Changing a minibinder against a DUF4258 domain-containing protein, round by round

Target, a DUF4258 domain-containing protein from Bacilli (possibly one domain of it): MILTKHAIERFKERIHNSSYDDIYKFITEDIKKCELLYSINGIEKWRNNQITYVVAKKKKRMKIITIYSYQGKEKGRL
Starting binder, a minibinder of 77 residues: GSEYEDITSEEFAGMFPNPEEAREIVEEAARKIGDPSEWLAEAADEVNELLEERGRAPTEEDQAEMIAILRRFLDEL

The two are predicted to dock like this:
Amino acid sequence: MILTKHAIERFKERIHNSSYDDIYKFITEDIKKCELLYSINGIEKWRNNQITYVVAKKKKRMKIITIYSYQGKEKGRL
Amino acid sequence: GSEYEDITSEEFAGMFPNPEEAREIVEEAARKIGDPSEWLAEAADEVNELLEERGRAPTEEDQAEMIAILRRFLDEL
């Protein structure tokens, strides 16, 4: 699993401000529980509860591009 | 390890039903700012928030709206 700088920043802002290692461990486990929402051009969206992961598939690895809340009510940007 | 990688132009473009149209705008942005990684990440967030309102994989109609977002981001450079 590969994390982008952006995904780390969004996790800290929206979920929990923690270390890289703690974020990595959390996402590694959370992904196992996610359901695939859709896939397009090797880009996939996965969701567990209220967390959505936008990922790029790399052979046998996945790269976490960004992370956001599913709730719908957080649609805007700040 | 503990290292991370930035989003690439190819990965970003893949979010679009027509990746080539998106790639053209990304290349223009890269010419203006050199390293578009942060620009791409912010644009990706807004594009994905739009798609969340739709709750489905993007269509050709969504492409036009997604491209409009990119054009706005480019105009702000």
């Amino acid at each position: 699993m590969i994390l982008t700088k952006h995904a780390i920043e969004r996790f800290k802002e929206r979920i929990h401000n923690s270390s890289y290692d703690d974020i990595y461990k959390f996402i590694t486990e959370d992904i196992k529980k996610c359901e695939l929402l859709y896939s397009i051009n090797g880009i996939e969206k996965w969701r567990n509860n209220q967390i959505t992961y936008v990922v790029a598939k790399k052979k046998k690895r996945m790269k976490i591009i960004t992370i956001y809340s599913y709730q719908g009510k957080e649609k805007g940007r700040l | 390890g503990s290292e991370y990688e930035d989003i690439t132009s190819e990965e970003f473009a893949g979010m679009f039903p027509n990746p080539e149209e998106a790639r053209e705008i990304v290349e223009e942005a890269a010419r203006k700012i050199g390293d578009p990684s942060e620009w791409l990440a912010e644009a990706a967030d807004e594009v994905n928030e739009l798609l969340e309102e739709r709750g489905r994989a993007p269509t050709e109609e969504d492409q036009a709206e997604m491209i409009a977002i990119l054009r706005r981001f480019l105009d702000e450079l």

The target's site combines strands, helices and loops. Its greasy patches include Ile2, Ile8, Ile40, Ile43, Val54 and Ile65. Around them lie basic residues, namely Lys5, Arg10, Arg14, Lys45, Lys58 and Lys63, and the aromatic rings of Tyr20, Tyr38, Tyr68 and Tyr70. The starting binder meets the basic residues with many acidic ones: its Glu5 and Glu11 pair with the target's Lys63, and its Glu42 and Asp45 with Arg10.

Nothing here has been tested at the bench; the structures and all effects on binding are computed by a model. Each round makes two mutations to the current lead, so its result belongs to the pair. Try guessing each answer before reading on.

Round 1. What happens with p.Glu11Tyr in helix 1 and p.Pro58Tyr in a loop? Glu11 forms salt bridges with the target's Lys58 and Lys63 and also lies against Ala56. Pro58 rests on the target's Tyr38 and Ile40.
Prediction: the pair is predicted to be very harmful, and the current lead stays. The model cannot place either new side chain with confidence, so contacts offer no firm explanation. One likely factor is charge: tyrosine cannot replace glutamate's salt bridges to two lysines.

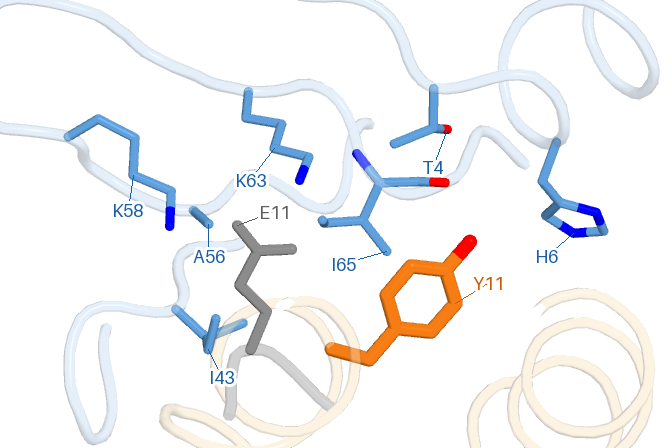
Close-up of p.Glu11Tyr laid onto the earlier design's pose, with the old side chain gray, the new one orange and target residues, including Ala56, Lys58 and Lys63, blue. Each close-up shows one of several predicted models, with close polar atoms joined by dashes; the text follows the consensus of the predictions, so the two can differ.

Round 2. Does a larger aromatic help in the first loop? The mutations are p.Tyr4Trp and p.Leu51Thr. Tyr4 sits against the target's Thr4, Lys5 and Ile8, while Leu51, in helix 3, is only marginally in contact with Tyr38 and Lys45.
Prediction: the change is predicted to be harmless, neither gain nor loss, and the lead is kept. Trp4 touches the same three residues, and Thr51 now hydrogen-bonds to the target's Tyr38 and Lys45. Nearby, Glu52 gains a salt bridge with Lys45 but swaps its hydrogen bond from Tyr68 to Tyr70. Tryptophan probably works here because it is also a large aromatic.

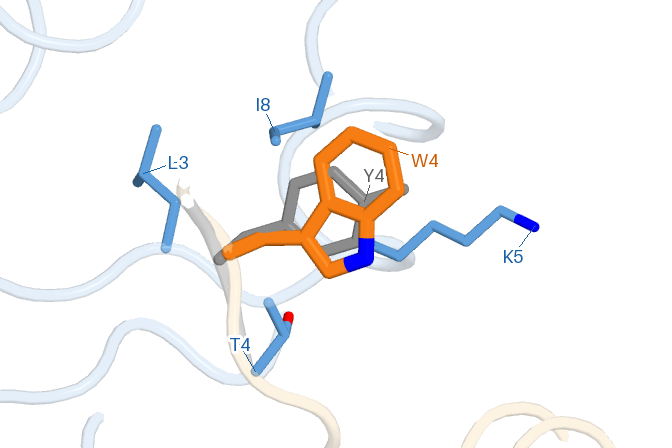
Close-up of p.Tyr4Trp with the target's Leu3, Thr4, Lys5 and Ile8.

Round 3. What if Tyr4 loses its hydroxyl and Glu11 becomes aromatic? The mutations are p.Tyr4Phe and p.Glu11Trp. Tyr4 packs against the target's Thr4, Lys5 and Ile8; Glu11 pairs with Lys58 and Lys63.
Prediction: this version is predicted to bind far more weakly, so it is dropped. The whole pose moves. Phe4 has no lasting contact, and Trp11 hydrogen-bonds to the target's Tyr68 instead. Glu10 picks up salt bridges with both lysines, but Glu5 loses its own to Lys63. The loss of negative charge at position 11 may contribute, though the pair cannot be separated.

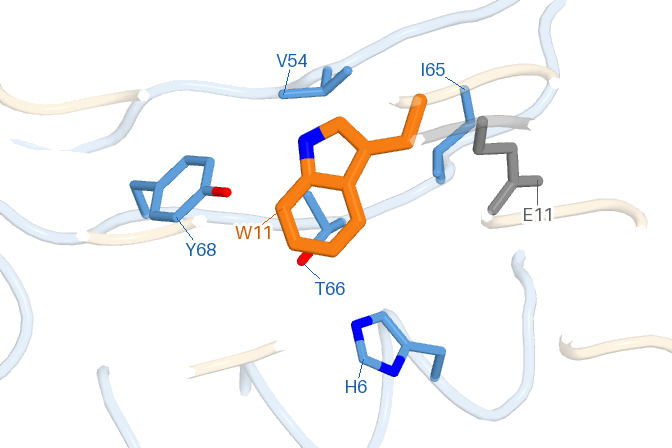
Close-up of p.Glu11Trp, the old binder laid onto the new pose, with the target's His6, Val54, Ile65, Thr66 and Tyr68.

Round 4. Can the aromatic at position 4 be given up altogether? The mutations are p.Tyr4Glu, in the loop that meets the target's Thr4, Lys5 and Ile8, and p.Glu42Tyr, in helix 3, where Glu42 holds a salt bridge with Arg10.
Prediction: by the model, this design is about as likely to bind as the lead, which remains in place. Glu4 only grazes the target's Leu3, and Tyr42 only grazes Arg10. The contacts lost do not explain why the ranking holds; perhaps neither side chain contributes much.

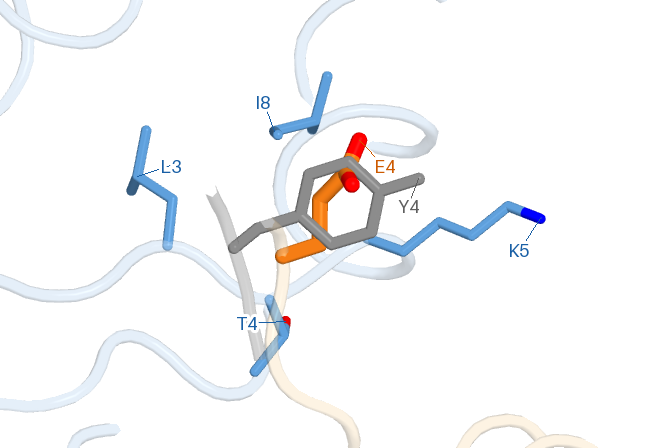
Close-up of p.Tyr4Glu with the target's Leu3, Thr4, Lys5 and Ile8.

Round 5. How does helix 3 take p.Asn48Leu and p.Glu52Trp? Asn48 hydrogen-bonds to the target's Lys45 and lies on Val54 and Tyr68. Glu52 hydrogen-bonds to Tyr68 and packs against it and Tyr70.
Prediction: the pair is predicted to be harmless, with no real change, and the lead is unchanged. Leu48 keeps Val54 and Tyr68 but gives up Lys45, while Trp52 reaches the target's Tyr70 and Lys73. Elsewhere, Glu42 loses its salt bridge with Arg10. New greasy and aromatic contact possibly offsets the lost polar ones.

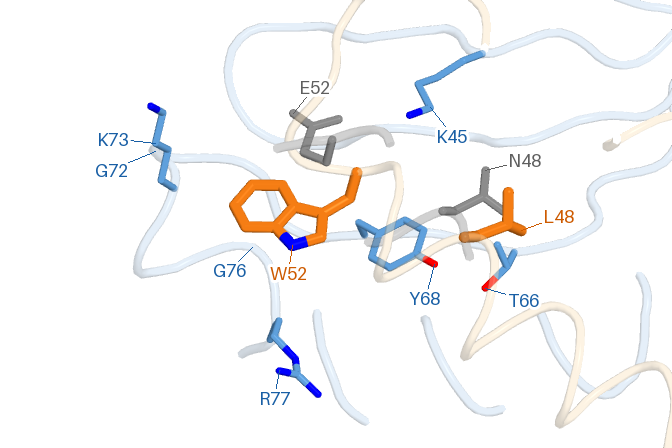
Close-up of p.Glu52Trp and p.Asn48Leu with target residues including Lys45, Tyr68 and Lys73.

Round 6. Does a shorter acid serve at position 52? The mutations are p.Glu52Asp in helix 3, where Glu52 contacts the target's Tyr68 and Tyr70, and p.Leu74Val in helix 4, away from the target.
Prediction: it ranks level with the lead, by the model, and is not carried forward. Asp52 still packs on both tyrosines and forms a salt bridge with the target's Arg47; Val74, like Leu74, touches nothing. Keeping the negative charge probably helps preserve the interface.

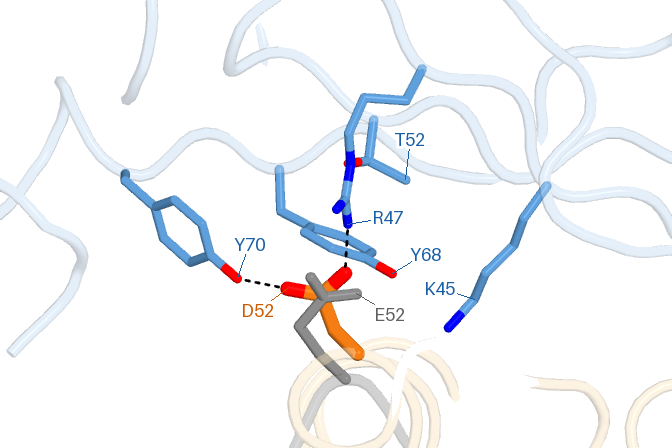
Close-up of p.Glu52Asp with the target's Lys45, Arg47, Thr52, Tyr68 and Tyr70.

Round 7. What do p.Glu49Asp and p.Leu51Thr do together in helix 3? Glu49 makes a salt bridge with the target's Arg14, and Leu51 lies at the fringe of Tyr38 and Lys45.
Prediction: the two are predicted to be harmless, and the current lead stands. Asp49 loses Arg14 and just reaches Tyr68, probably because it is shorter. Thr51 hydrogen-bonds to the target's Lys45, where Glu52 also gains a salt bridge, while Asn48 gives up some of its contact there.

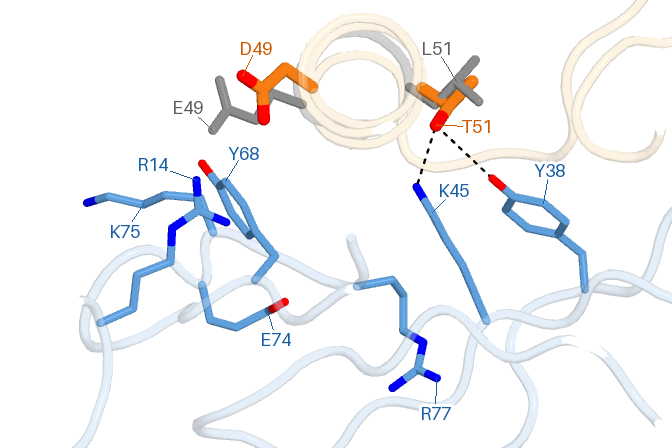
Close-up of p.Glu49Asp and p.Leu51Thr with target residues including Arg14, Tyr38, Lys45 and Tyr68.

Round 8. What follows from trimming two side chains? The mutations are p.Ile7Val, in the first loop, where Ile7 packs on the target's Ile65, and p.Ala41Gly, in helix 3, where Ala41 rests on His6.
Prediction: the trimmed design is predicted to bind more tightly, and it becomes the current lead. Val7 meets the target's Thr4 as well as Ile65, and the backbone of Gly41 hydrogen-bonds to His6. There are costs: Asn48 loses its backbone hydrogen bond to Lys45, and Glu49 its salt bridge with Arg14. Smaller side chains may suit these two close-packed spots, though the pair shares the credit.

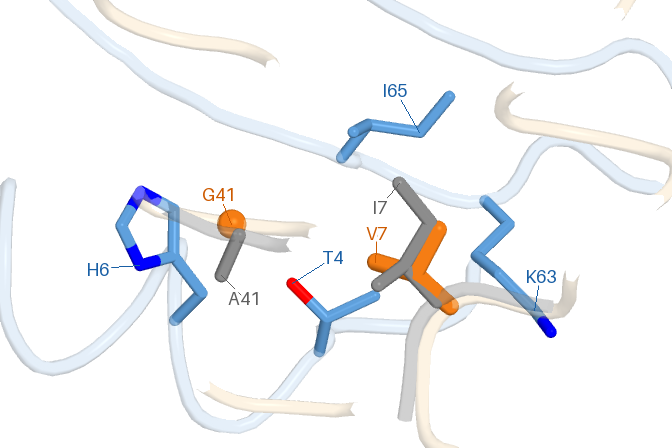
Close-up of p.Ile7Val and p.Ala41Gly with the target's Thr4, His6, Lys63 and Ile65.

Round 9. Is any acid good enough at position 11? The mutations are p.Glu11Asp, where Glu11 pairs with the target's Lys58 and Lys63 and packs on Ala56, and p.Phe16Asn, in a loop where the backbone of Phe16 hydrogen-bonds to the target's Asn41.
Prediction: this pair is predicted to be very harmful, so the lead from round 8 stays. Asp11 keeps both salt bridges but no longer touches Ala56. The binder's Asn16 has no lasting contact, and neighbors Met15 and Pro17 lose their hold on Ile65 and Ile40. Aspartate's shorter reach may matter, but so may the change at position 16.

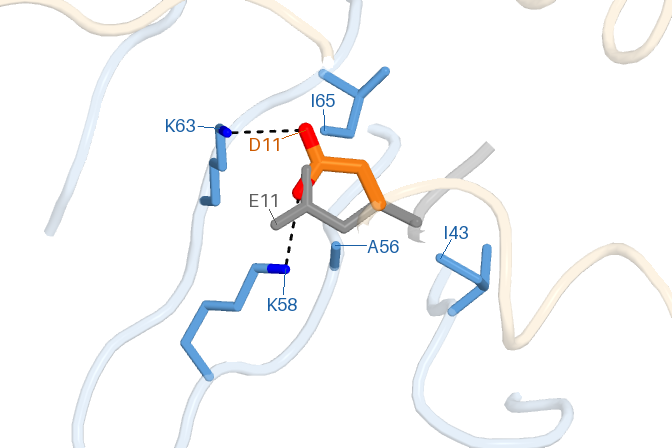
Close-up of p.Glu11Asp with the target's Ile43, Ala56, Lys58, Lys63 and Ile65.

Round 10. Can bulk replace charge in helix 3? The mutations are p.Asp45Trp and p.Glu52Met. Asp45 forms salt bridges with the target's Arg10 and Arg14 and hydrogen-bonds to His6 and Thr66. Glu52 pairs with Arg47 and contacts Tyr68 and Tyr70.
Prediction: the model rates this design far less likely to bind, and the lead is kept. Trp45 packs on the target's Arg10 and Tyr68, and Met52 on Arg47 and Tyr68, but every salt bridge at the two positions is gone. Removing two negative charges beside arginines is the likely reason.

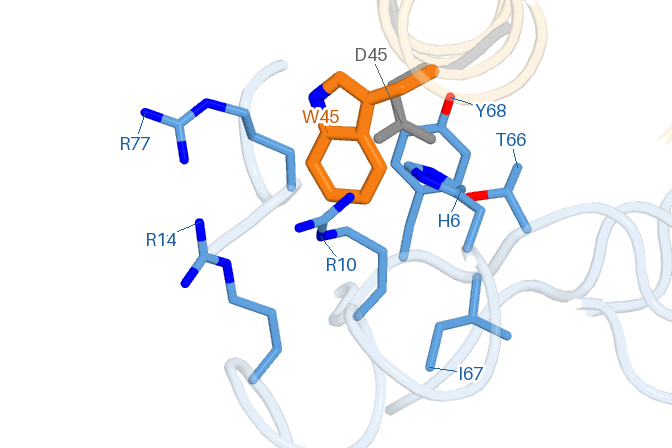
Close-up of p.Asp45Trp with target residues including His6, Arg10, Arg14, Thr66 and Tyr68.

Round 11. How about a longer greasy side chain at position 7? The mutations are p.Val7Met, where Val7 packs on the target's Thr4 and Ile65, and p.Gly1Met, at the chain start, near Tyr20.
Prediction: it ranks worse, by the model, and is set aside. Met7 holds Ile65 but loses Thr4, and Met1 finds no stable partner, although Asn48 regains contact with Lys45. Methionine's greater length may fit this spot less well.

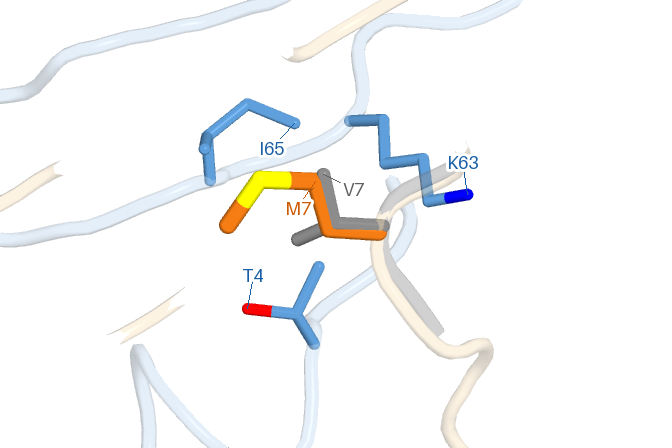
Close-up of p.Val7Met with the target's Thr4, Lys63 and Ile65.

Round 12. What if two glycines gain side chains? The mutations are p.Gly14Tyr in helix 1 and p.Gly41Asn in helix 3. The backbone of Gly14 hydrogen-bonds to the target's Asn41, and that of Gly41 to His6.
Prediction: the pair is predicted to bind far more weakly, leaving the lead in place. Tyr14 keeps its backbone bond and adds contact with the target's Asn41 and Ile43. The binder's Asn41 packs on His6 but loses the hydrogen bond. Farther off, Glu3 and Glu5 lose backbone bonds to Tyr20 and Leu3. The added bulk may disturb the fit.

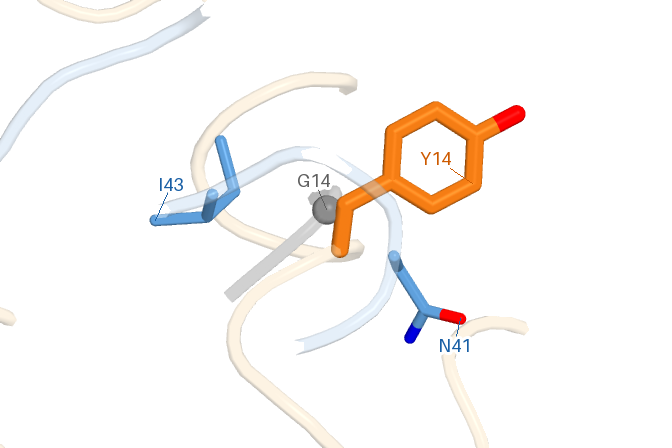
Close-up of p.Gly14Tyr with the target's Asn41 and Ile43.

Round 13. Does tryptophan at position 4 fare differently in the newer lead? The mutations are p.Tyr4Trp, with Tyr4 on the target's Thr4, Lys5 and Ile8, and p.Glu42Asn, which removes the salt bridge with Arg10.
Prediction: again the change is predicted to be harmless and no better, so the lead does not move. Trp4 keeps Lys5 and Ile8 but not Thr4. Asn42 hydrogen-bonds to the target's Arg10, so a polar side chain may be enough there.

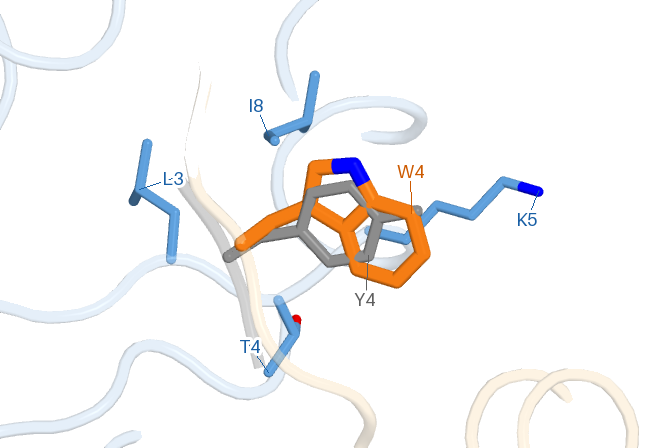
Close-up of p.Tyr4Trp with the target's Leu3, Thr4, Lys5 and Ile8.

Round 14. Can the first loop lose two acids? The mutations are p.Glu3Met and p.Glu5Tyr. The backbone of Glu3 hydrogen-bonds to the target's Tyr20. Glu5 packs on Ile2, shares a backbone bond with Leu3 and forms a salt bridge with Lys63.
Prediction: the double change is predicted to be harmful, and the lead is retained. Met3 hardly meets Tyr20. Tyr5 still packs on Ile2, but its backbone bond shifts to Lys5 and the salt bridge disappears. Uncharged tyrosine cannot pair with Lys63, which probably contributes.

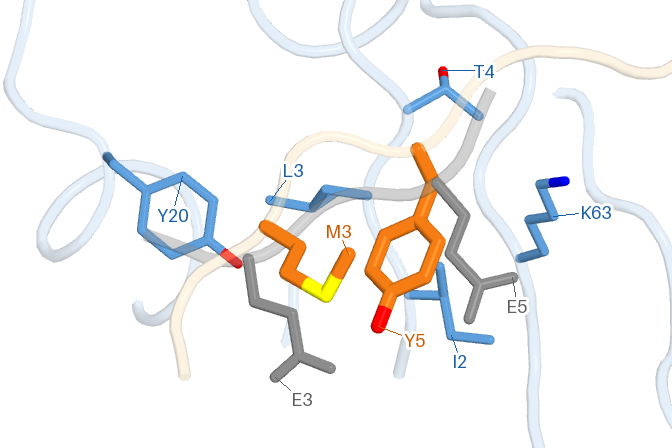
Close-up of p.Glu5Tyr and p.Glu3Met with the target's Ile2, Leu3, Thr4, Tyr20 and Lys63.

Round 15. Is a big aromatic welcome at position 58? The mutations are p.Pro58Trp, where Pro58 packs on the target's Tyr38 and Ile40, and p.Ser2Tyr, near Tyr20.
Prediction: this design is less likely to bind, by the model, and goes no further. Trp58 packs on the same two residues, so its own contacts do not explain the drop. Tyr2 settles on nothing. Elsewhere, Glu11 loses its salt bridge with Lys58 and Met15 its contact with Ile65, which may matter more.

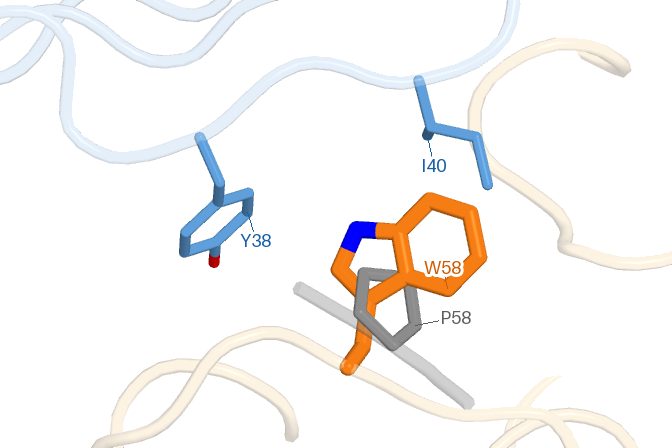
Close-up of p.Pro58Trp with the target's Tyr38 and Ile40.

Round 16. What does an acid do at position 41? The mutations are p.Gly41Glu in helix 3 and p.Glu3Asp in the first loop. The backbones of Gly41 and Glu3 hydrogen-bond to the target's His6 and Tyr20, respectively.
Prediction: the pair ranks far worse, by the model, and the lead survives. Neither new residue has a reliable modelled position, so the cause stays open; added size at position 41 is one possibility.

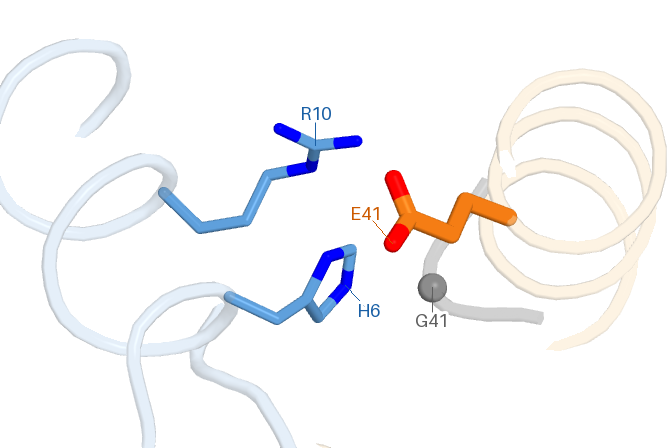
Close-up of p.Gly41Glu with the target's His6 and Arg10.

Round 17. Do two modest swaps matter? The mutations are p.Asp6Glu, in the first loop, where the backbone of Asp6 hydrogen-bonds to the target's Lys63, and p.Gln63Asn, in helix 4, where Gln63 has no steady contact.
Prediction: the pair is predicted to be helpful and becomes the current lead. Glu6 keeps the backbone bond and Asn63 still touches nothing, so contacts at these positions do not explain the gain. Elsewhere, Glu49 now packs on Tyr68, and Glu52 hydrogen-bonds to Thr52, while Met15 loses Ile65.

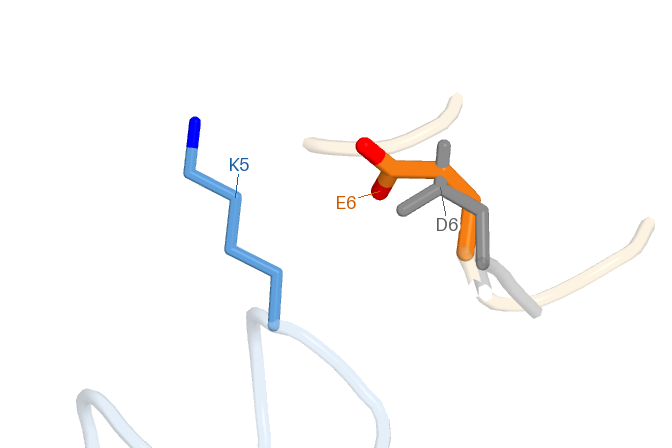
Close-up of p.Asp6Glu with the target's Lys5.

Round 18. Does the shorter acid at position 52 still pass? The mutations are p.Glu52Asp and p.Glu10Asp, the latter in helix 1 without target contact. In this lead, Glu52 forms a salt bridge with the target's Lys45 and hydrogen-bonds to Thr52 and Tyr70.
Prediction: the change is predicted to be harmful, and the lead from round 17 stays. Asp52 pairs with Arg47 and hydrogen-bonds to Tyr68, but loses Lys45 and Thr52. Its shorter side chain is a likely reason; in round 6 there was no Lys45 salt bridge to lose.

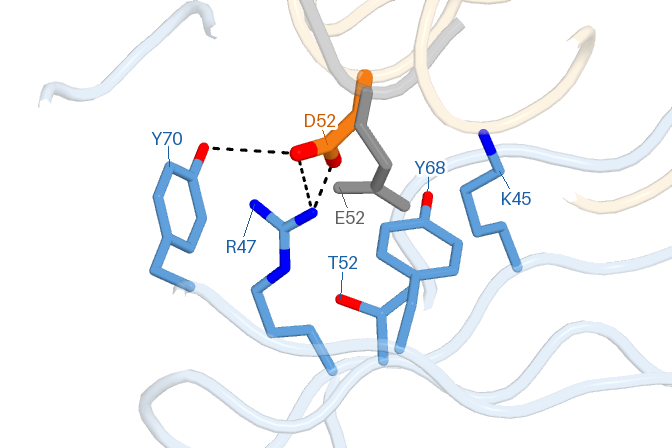
Close-up of p.Glu52Asp with the target's Lys45, Arg47, Thr52, Tyr68 and Tyr70.

The overall best design is therefore the lead from round 17, carrying p.Asp6Glu, p.Ile7Val, p.Ala41Gly and p.Gln63Asn. It is predicted to bind far more tightly than the starting binder.
Final binder: GSEYEEVTSEEFAGMFPNPEEAREIVEEAARKIGDPSEWLGEAADEVNELLEERGRAPTEEDNAEMIAILRRFLDEL

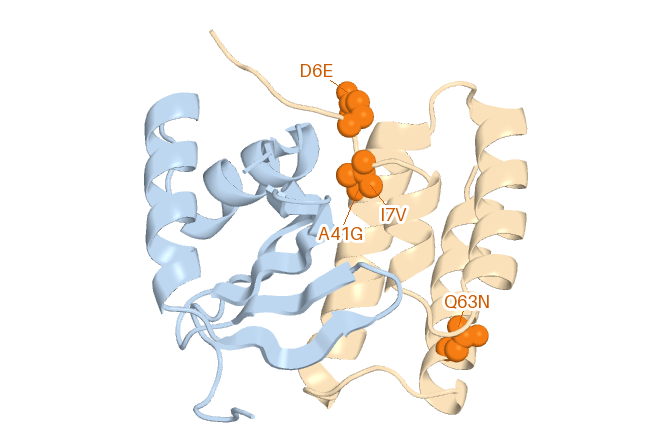
The whole final complex, with the target pale blue, the binder pale orange and the side chains that differ from the start shown as orange spheres.

What this target wants from a binder

The predictions favor acids facing the target's basic residues. Position 11 is the clearest case: glutamate reaches Lys58 and Lys63, and tyrosine, tryptophan and aspartate all come with large predicted losses, though always beside a second mutation. Keeping Glu5 near Lys63 and Asp45 near Arg10 and Arg14 also looks wise, on the evidence of one paired round each. At position 52, glutamate suits the final design best, although tryptophan and aspartate pass in the starting one.

Small side chains are favored where the binder sits close. Valine at position 7 and glycine at position 41 arrive together in a better design, while methionine at 7, and asparagine or glutamate at 41, appear in worse ones. Glycine at 14 and proline at 58 are also best left alone, with the same doubt about partners.

Other positions are forgiving. Position 4 accepts tyrosine, tryptophan or even glutamate; phenylalanine appears only in a poor pair. Position 42 tolerates the loss of its salt bridge, and threonine at 51 is neutral. The gain from Glu6 and Asn63 is predicted but unexplained. Above all, avoid trading well-placed charge for bulk.